Designing an antibody Fv against a bacterial antibiotic biosynthesis monooxygenase

A lysine in one of the target's loops is the most distinctive residue of this site, met by both chains of the starting antibody. The target is a bacterial antibiotic biosynthesis monooxygenase, or possibly one domain of it. Every structure and every verdict on binding here comes from calculation, with no experiment behind it.

Target sequence: MGIARQYVLKAAPGRGDELATALRALADRVRAVPGCEGVEILGDLADEHRFVLLERWASMEAHKRSADLLPKDSFAEVMSILGAKPEAANLTPLHSS

Starting antibody: VH: QVQLVQSGGGVVQPGRSLKLSCLASGYTFTDYDMNWVKQRPGRGLEWIGRIDPKNGDTHYNQDFKDRFTISRDKSKNTLYLQMNSLRPEDTAVYYCAREERYKLGDWGQGTLVTVSS VL: DIQMTQSPSTLSASVGDRVTITCKASENIFNFLSWYQQKPGKAPKLLIYGASTLHTGVPSRFSGSGSGTDFTLTISSLQPDDFATYYCGQGFFEKGTFGQGTKVEVK

The predicted pose of the binder on its target:
């Protein structure tokens, strides 16, 4: 059974569009990792600086191995744009239509 | 030059309360998150929590959330740790630390709290 | 919560030795790992941040490596001033955590 990895990310004031662009570039790299089944970037309608990055992985092990397969500075651009610390969660899909 | 000067420690009986202070200088106080870190004698570092001094938002280690409260006074450039219902295992040195870009670069000198009957 | 596991807990070494300390995170923290040095009776000092970047004033014999979940602090040639306790820490997520510490003591 696959898992989802969720990040909640907030851009520094005025840097929302910049974060969106950086997240798209990150998502393209993550999507190419073996075991990644998809990546979505969602913007918060109530807060233009808040984003959700949702990665789908074939397994928790596949997600953990991605740390070895991605360049060590893969998240650096995103982190340079943030105005708050990321939150993360590991999630189990309960339903899909 | 960044300085964090701590005060407010001492010896207290179990069940009592104590408020620790951390006076900040040499930088714009509201621009950096502030953290409290506990270290029991002969033990490692344990993160208590963090505050954004601009808006007062706090984040806590769950082990401390029910008994410890972090606050600040922007007009005095001072960070506080309110410690309630103290137990012998709260005997420790408590550090304040300034956070910059996900690292703790500046630390106060530490304040000893001893909880003893 | 993210657990940070250091090894070894205690390390005996002589001046001139190459010292290696490891830190393992329970989740991917990319390169957002810091190393701290603490001497008895003193506050911790930041040595390395971003897994591999030396903090201002830190001697070049210190180095850090790793990303994701596995990180290493290396002292290339141990000096008398380097006998201390070392902690890894992550502040990437909302809840910060530290490793248990590694005491480097004279052999």
């Amino acid at each position: 059974m696959g898992i989802a990895r969720q990040y909640v990310l907030k851009a520094a004031p005025g840097r929302g569009d910049e974060l969106a662009t950086a997240l798209r570039a990150l998502a393209d790299r993550v999507r190419a990792v073996p075991g990644c089944e998809g990546v979505e970037i969602l913007g918060d309608l109530a807060d233009e600086h808040r984003f959700v990055l949702l990665e789908r992985w074939a397994s928790m092990e596949a997600h953990k191995r991605s740390a070895d397969l991605l360049p060590k500075d893969s998240f650096a651009e995103v982190m340079s744009i943030l105005g708050a610390k990321p939150e993360a969660a590991n999630l189990t899909p309960l339903h899909s239509s | 030059q960044v300085q964090l000067v701590q005060s407010g420690g001492g010896v207290v009986q179990p069940g009592r309360s104590l408020k620790l202070s951390c006076l900040a200088s040499g930088y714009t106080f509201t621009d950096y998150d502030m953290n409290w870190v506990k270290q029991r004698p002969g033990r490692g570092l344990e993160w208590i929590g963090r505050i954004d001094p601009k808006n007062g938002d706090t984040h806590y280690n769950q082990d401390f959330k029910d008994r410890f409260t972090i606050s600040r006074d922007k007009s005095k450039n001072t960070l506080y740790l309110q410690m309630n219902s103290l137990r012998p295992e709260d005997t420790a040195v408590y550090y304040c630390a300034r956070e910059e870009r996900y690292k703790l670069g500046d630390w106060g000198q530490g304040t000893l709290v001893t909880v003893s009957s | 919560d993210i657990q940070m596991t250091q090894s070894p807990s205690t390390l005996s070494a002589s001046v001139g030795d190459r010292v290696t300390i490891t830190c393992k995170a329970s989740e991917n923290i990319f390169n957002f790992l810091s190393w701290y040095q603490q001497k008895p009776g003193k506050a911790p000092k930041l040595l390395i941040y971003g897994a591999s970047t030396l903090h201002t004033g830190v001697p070049s014999r210190f180095s850090g490596s790793g990303s994701g979940t596995d990180f290493t602090l290396t002292i290339s040639s141990l000096q008398p001033d380097d006998f201390a306790t070392y902690y890894c820490g992550q502040g990437f997520f909302e809840k910060g955590t530290f490793g248990q510490g590694t005491k480097v003591e004279v052999k």

Numbering runs sequentially along each chain. Antibody residues are labelled heavy or light, and all others belong to the target.

The lysine is Lys85. At the start it forms a salt bridge with heavy Glu99, hydrogen-bonds to the backbone of light Gly91, and lies against heavy Tyr102 and heavy Arg50. Light Phe30, Phe32 and Phe92 cover a hydrophobic patch made of Phe75, Met79 and Pro86, while light Glu27 pairs with Arg5. Each candidate is built from, and compared with, the best design so far, called the parent sequence.

1. With glutamine in place of heavy Glu99, in CDR-H3, the candidate underperforms the parent sequence in silico. The glutamate forms the salt bridge with Lys85, and the amide version yields no reliable pose. Since the shape hardly changes, the missing charge is the likely cause.

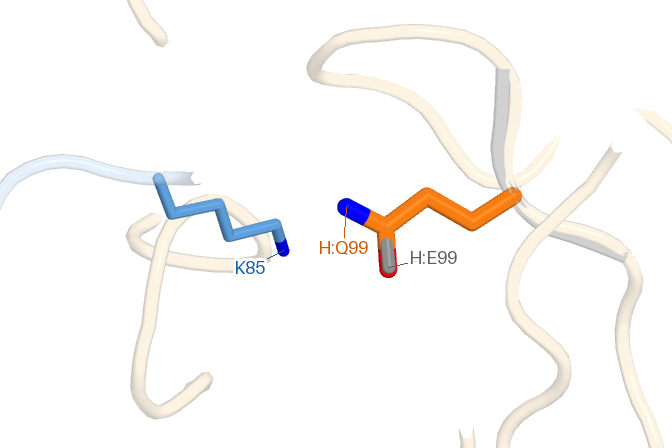
Glutamine in place of heavy Glu99, overlaid on the parent's pose near Lys85, with the old side chain gray, the new one orange and target residues blue. Only one of the repeated predictions is pictured each time, with dashes for its possible hydrogen bonds; the text counts only contacts that most of the models share.

2. Tyrosine in place of heavy Arg101, also in CDR-H3, scores level with the parent sequence. Neither side chain keeps a steady hold on the target, so there is probably little to gain or lose. Light Glu94 slips off Glu87 at no evident cost, and the parent stands.

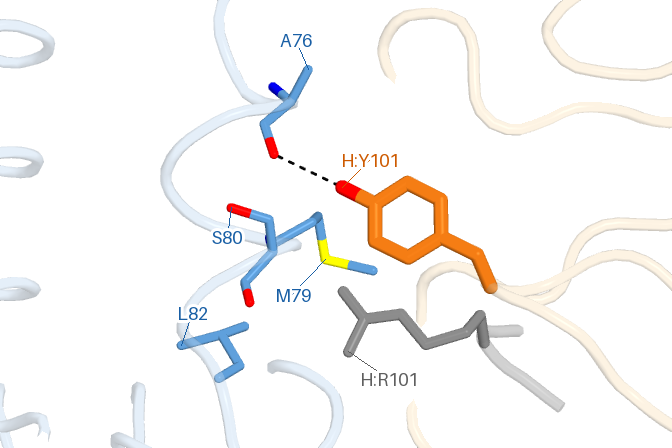
Tyrosine in place of heavy Arg101, with target Ala76, Met79, Ser80 and Leu82.

3. Isoleucine in place of heavy Glu99 scores below the parent sequence, and the complex cannot be modelled with confidence. A branched hydrocarbon has nothing to offer the ammonium group of Lys85, which again points to the salt bridge.

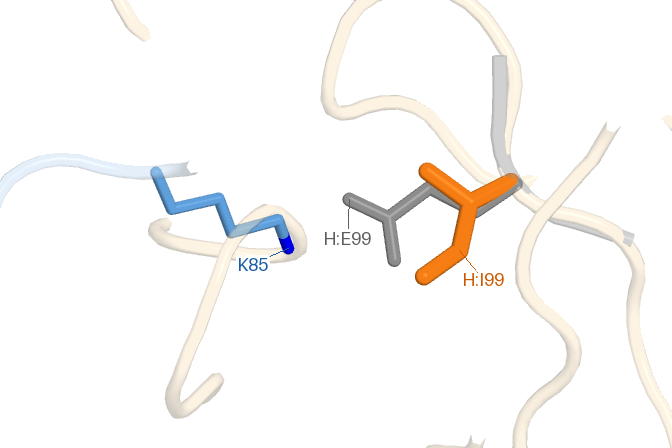
Isoleucine in place of heavy Glu99, overlaid on the parent's pose near Lys85.

4. This candidate has tyrosines in place of heavy Glu99 and heavy Arg101, asparagine in place of heavy Tyr102 and isoleucine in place of light Phe92. It underperforms in silico, with no dependable pose. Besides the salt bridge, it gives up the rings that lie on Met79 and Lys85 (heavy Tyr102) and across the hydrophobic patch (light Phe92). The blame cannot be divided among them.

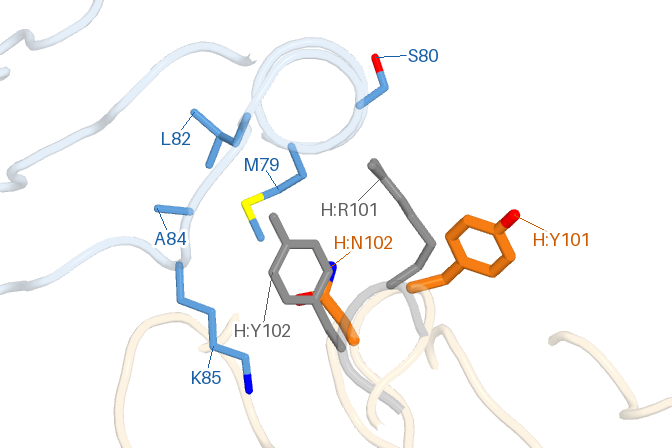
Tyrosine in place of heavy Arg101 and asparagine in place of heavy Tyr102, overlaid on the parent's pose with Met79, Ser80, Leu82, Ala84 and Lys85.

5. Histidine in place of heavy Arg101 leaves the computed standing about where it was. Like arginine and tyrosine, it finds no lasting partner on the target. Light Asn31 settles against Lys72, but the parent sequence is kept.

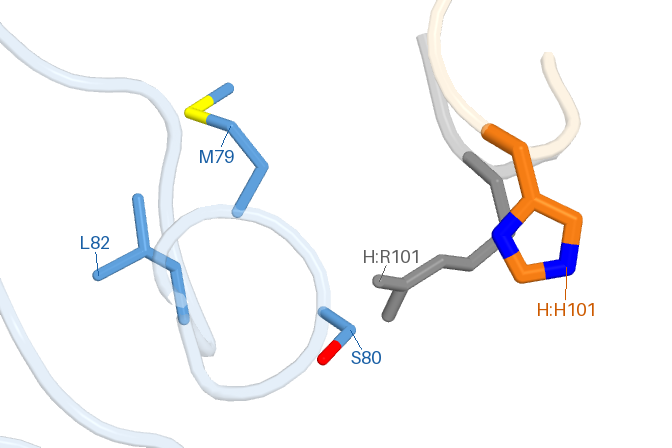
Histidine in place of heavy Arg101, with target Met79, Ser80 and Leu82.

6. Leucine in place of light Gly91, in CDR-L3, scores below the parent sequence. The glycine binds Lys85 through its backbone, and with leucine the docking becomes uncertain. A bulky, greasy side chain may crowd the lysine or distort the loop that receives it.

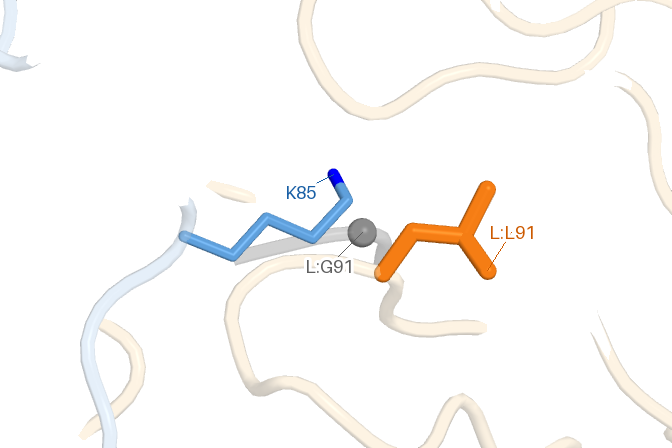
Leucine in place of light Gly91, with target Lys85.

7. Valine in place of heavy Tyr102 comes with aspartate in place of light Asn31, proline in place of light Gly91 and methionine in place of light Phe93. The combination underperforms in silico and has no trustworthy pose. Light Asn31 only grazes Lys72, but the others touch Met79, Lys85 and Ala88. Proline could disturb the backbone bond to Lys85, though the lost rings are equally plausible causes.

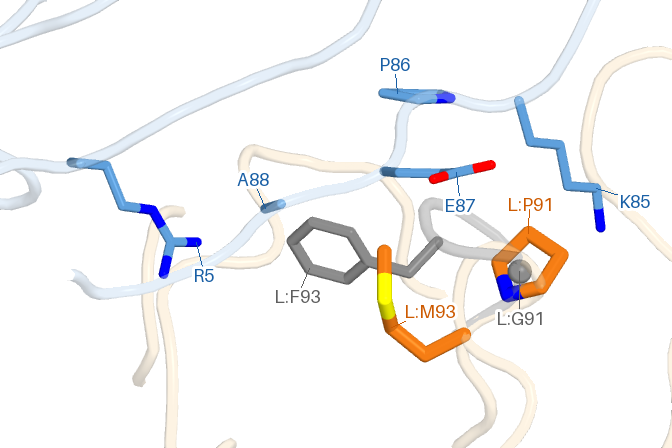
Methionine in place of light Phe93 and proline in place of light Gly91, overlaid on the parent's pose with Arg5, Lys85, Pro86, Glu87 and Ala88.

8. Glutamine in place of heavy Glu99 returns, alongside tyrosines in place of light Ser52 and light Glu94 and glutamate in place of light Phe93. The candidate scores below the parent sequence, and no convincing complex emerges. It removes an acid from beside Glu87, but also the ring on Ala88 and the salt bridge to Lys85. The glutamine alone is already unfavorable, so we learn little about its companions.

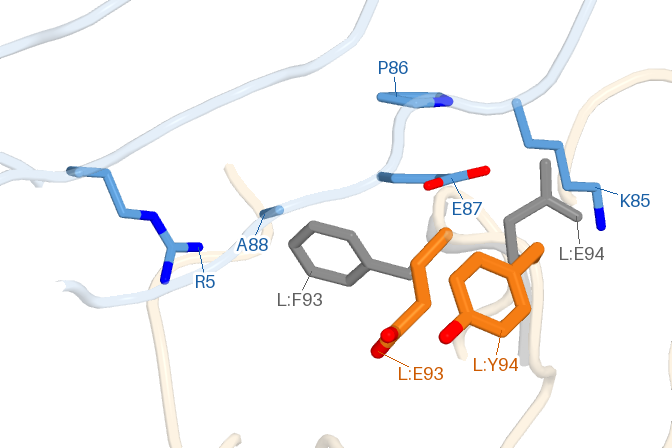
Glutamate in place of light Phe93 and tyrosine in place of light Glu94, overlaid on the parent's pose with Arg5, Lys85, Pro86, Glu87 and Ala88.

9. Arginine in place of light Glu27, in CDR-L1, underperforms in silico. The glutamate pairs with Arg5, and reversing its charge leaves the pose in doubt, presumably because attraction becomes repulsion.

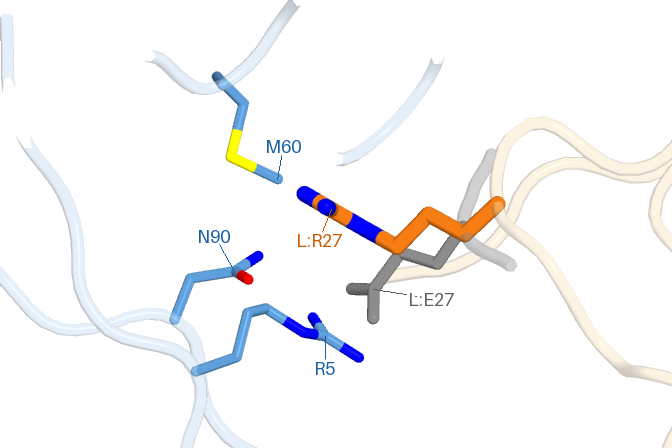
Arginine in place of light Glu27, with target Arg5, Met60 and Asn90.

10. Glycine in place of heavy Arg101, tryptophan in place of light Asn31, serine in place of light Gly91 and threonine in place of light Glu94 together score far above the parent sequence. Where the asparagine only brushed Lys72, the tryptophan lies across Pro71, Lys72 and Phe75, a surface well suited to a broad ring. The threonine removes the like-charge pairing with Glu87, still rests against it, and hydrogen-bonds to the backbone of Lys85 and Pro86. The serine keeps the backbone bond to Lys85, which the glycine at heavy 101 just skims. Light Asn28 also reaches His63 and Lys64. No single replacement can claim the gain, and all four pass into the new parent sequence.

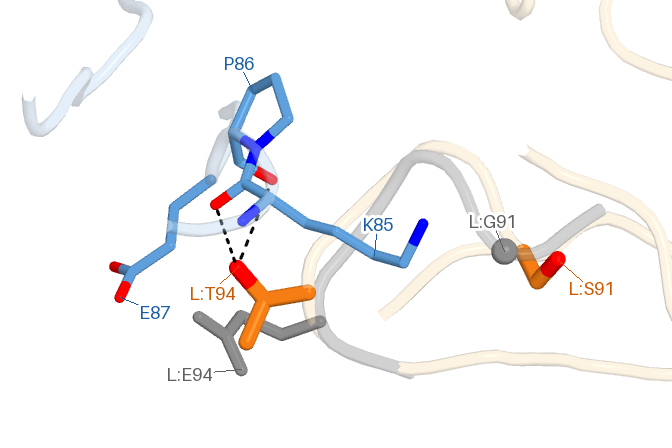
Threonine in place of light Glu94 and serine in place of light Gly91, with target Lys85, Pro86 and Glu87.

11. With tyrosine in place of heavy Arg50, in CDR-H2, and glutamine in place of light Thr94, the candidate outperforms the parent sequence in silico. The tyrosine still lies against Lys85 but no longer brings a positive charge to it. The glutamine gives up the threonine's side-chain hydrogen bonds while keeping the main-chain bond to Pro86 and the contact with Glu87. Relief of repulsion is a reasonable explanation, although it is not tested alone. Both replacements are carried forward.

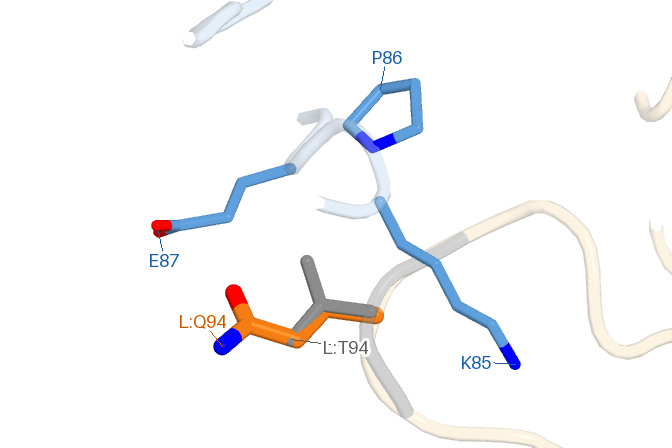
Glutamine in place of light Thr94, with target Lys85, Pro86 and Glu87.

12. Isoleucine in place of heavy Tyr50, leucine in place of light Phe30, threonine in place of light Ser52 and asparagine in place of light Ser91 roughly tie with the parent sequence. The light replacements preserve their predecessors' contacts: leucine on Ala67 and Phe75, threonine bonded to Lys72, and the asparagine backbone bonded to Lys85. Heavy Ile50 and heavy Tyr102 ease away from Lys85, while the latter gains a bond to the Met79 backbone and light Phe92 reaches Leu82. Gains and losses may cancel, and the parent is retained.

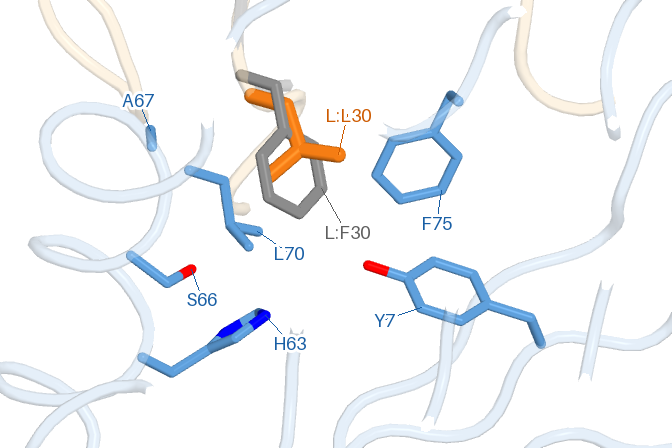
Leucine in place of light Phe30, with target Tyr7, His63, Ser66, Ala67, Leu70 and Phe75.

13. Proline in place of light Lys95, in CDR-L3, scores above the parent sequence and is adopted. Neither residue touches the target consistently, and light Ser67 loses its contact with Ala67, so the contacts do not explain the gain. Proline may stiffen the loop that faces Lys85 and Pro86.

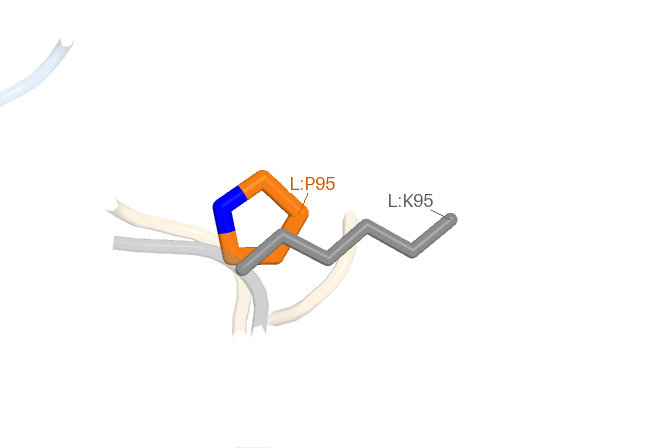
Proline in place of light Lys95, with no target residue near enough to be drawn.

14. Aspartate in place of light Asn28, in CDR-L1, scores far below the parent sequence. The asparagine hydrogen-bonds to Ser66 and the His63 backbone, rests on His63 and Lys64, and binds Arg5 through its own backbone. Aspartate makes only glancing contacts there, and the bonds from heavy Tyr50 to the Lys85 backbone and from light Gly50 to Lys72 also disappear. An amide can donate a hydrogen bond to a backbone carbonyl and a carboxylate cannot, which may be why so similar a shape fares so differently.

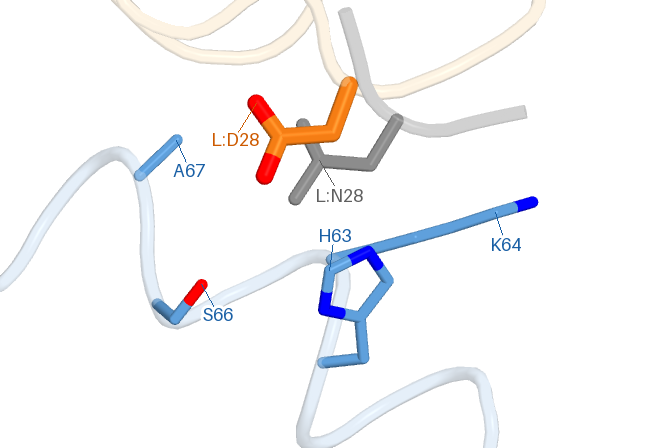
Aspartate in place of light Asn28, with target His63, Lys64, Ser66 and Ala67.

15. Tyrosine in place of heavy Glu99, now on its own, underperforms in silico by a wide margin. The ring does lie against Lys85, but the salt bridge is gone and heavy Tyr102 loses touch with the lysine. Packing apparently cannot substitute for the charge.

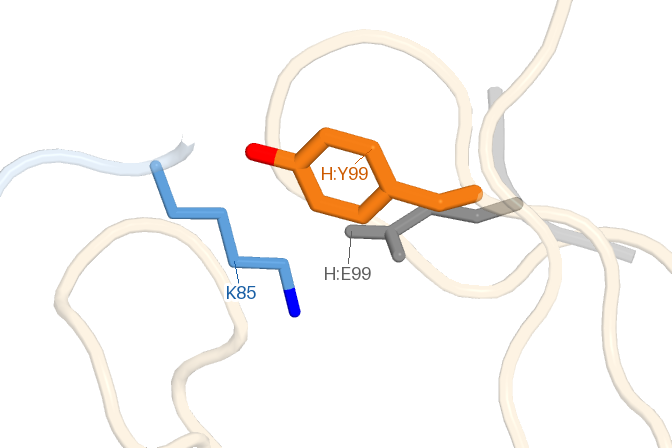
Tyrosine in place of heavy Glu99, with target Lys85.

16. This candidate puts arginine in place of heavy Tyr50, tyrosines in place of light Phe30 and light Phe93, and isoleucine in place of light Gln94. It scores far below the parent sequence, without a credible pose. A positive charge returns beside Lys85, and hydroxyls are added to rings that sit on Ala67 and Phe75 and on Tyr7, Pro86 and Ala88. The residue bonded to Pro86 also becomes branched and hydrophobic. Any of these could contribute.

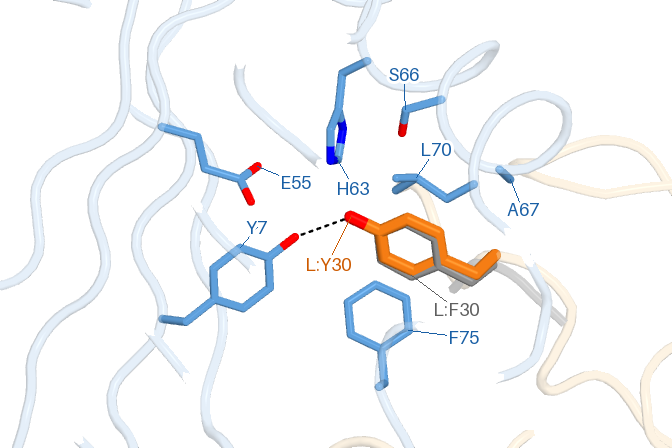
Tyrosine in place of light Phe30, with target Tyr7, Glu55, His63, Ser66, Ala67, Leu70 and Phe75.

The best design overall is candidate 13, which scores far above the start and has a confidently predicted interface. It differs from the start by heavy Tyr50 and Gly101 and light Trp31, Ser91, Gln94 and Pro95.

Final antibody: VH: QVQLVQSGGGVVQPGRSLKLSCLASGYTFTDYDMNWVKQRPGRGLEWIGYIDPKNGDTHYNQDFKDRFTISRDKSKNTLYLQMNSLRPEDTAVYYCAREEGYKLGDWGQGTLVTVSS VL: DIQMTQSPSTLSASVGDRVTITCKASENIFWFLSWYQQKPGKAPKLLIYGASTLHTGVPSRFSGSGSGTDFTLTISSLQPDDFATYYCGQSFFQPGTFGQGTKVEVK

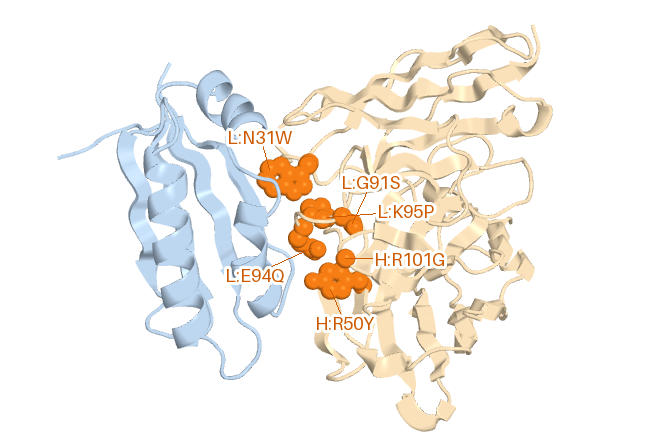
The whole final complex, with the target pale blue, the antibody pale orange and side chains that differ from the start as orange spheres.

The predictions favor a binder that surrounds Lys85 with an acid at heavy 99, a tyrosine at heavy 102, a neutral residue at heavy 50 and a backbone hydrogen bond from a small or polar residue at light 91. Toward Arg5 and the helix bearing His63, they favor an acid at light 27 and an amide at light 28. The surface around Pro71, Phe75, Met79 and Pro86 suits hydrophobic, mostly aromatic side chains at light 30, 31, 32, 92 and 93, although these are not tested singly. A neutral polar residue at light 94 and proline at light 95 complete the preferred loop, while heavy 101 is permissive. What the models argue against is removing the charge at heavy 99, reversing it at light 27, putting aspartate at light 28 or leucine at light 91, and probably placing like charges beside Lys85 or Glu87.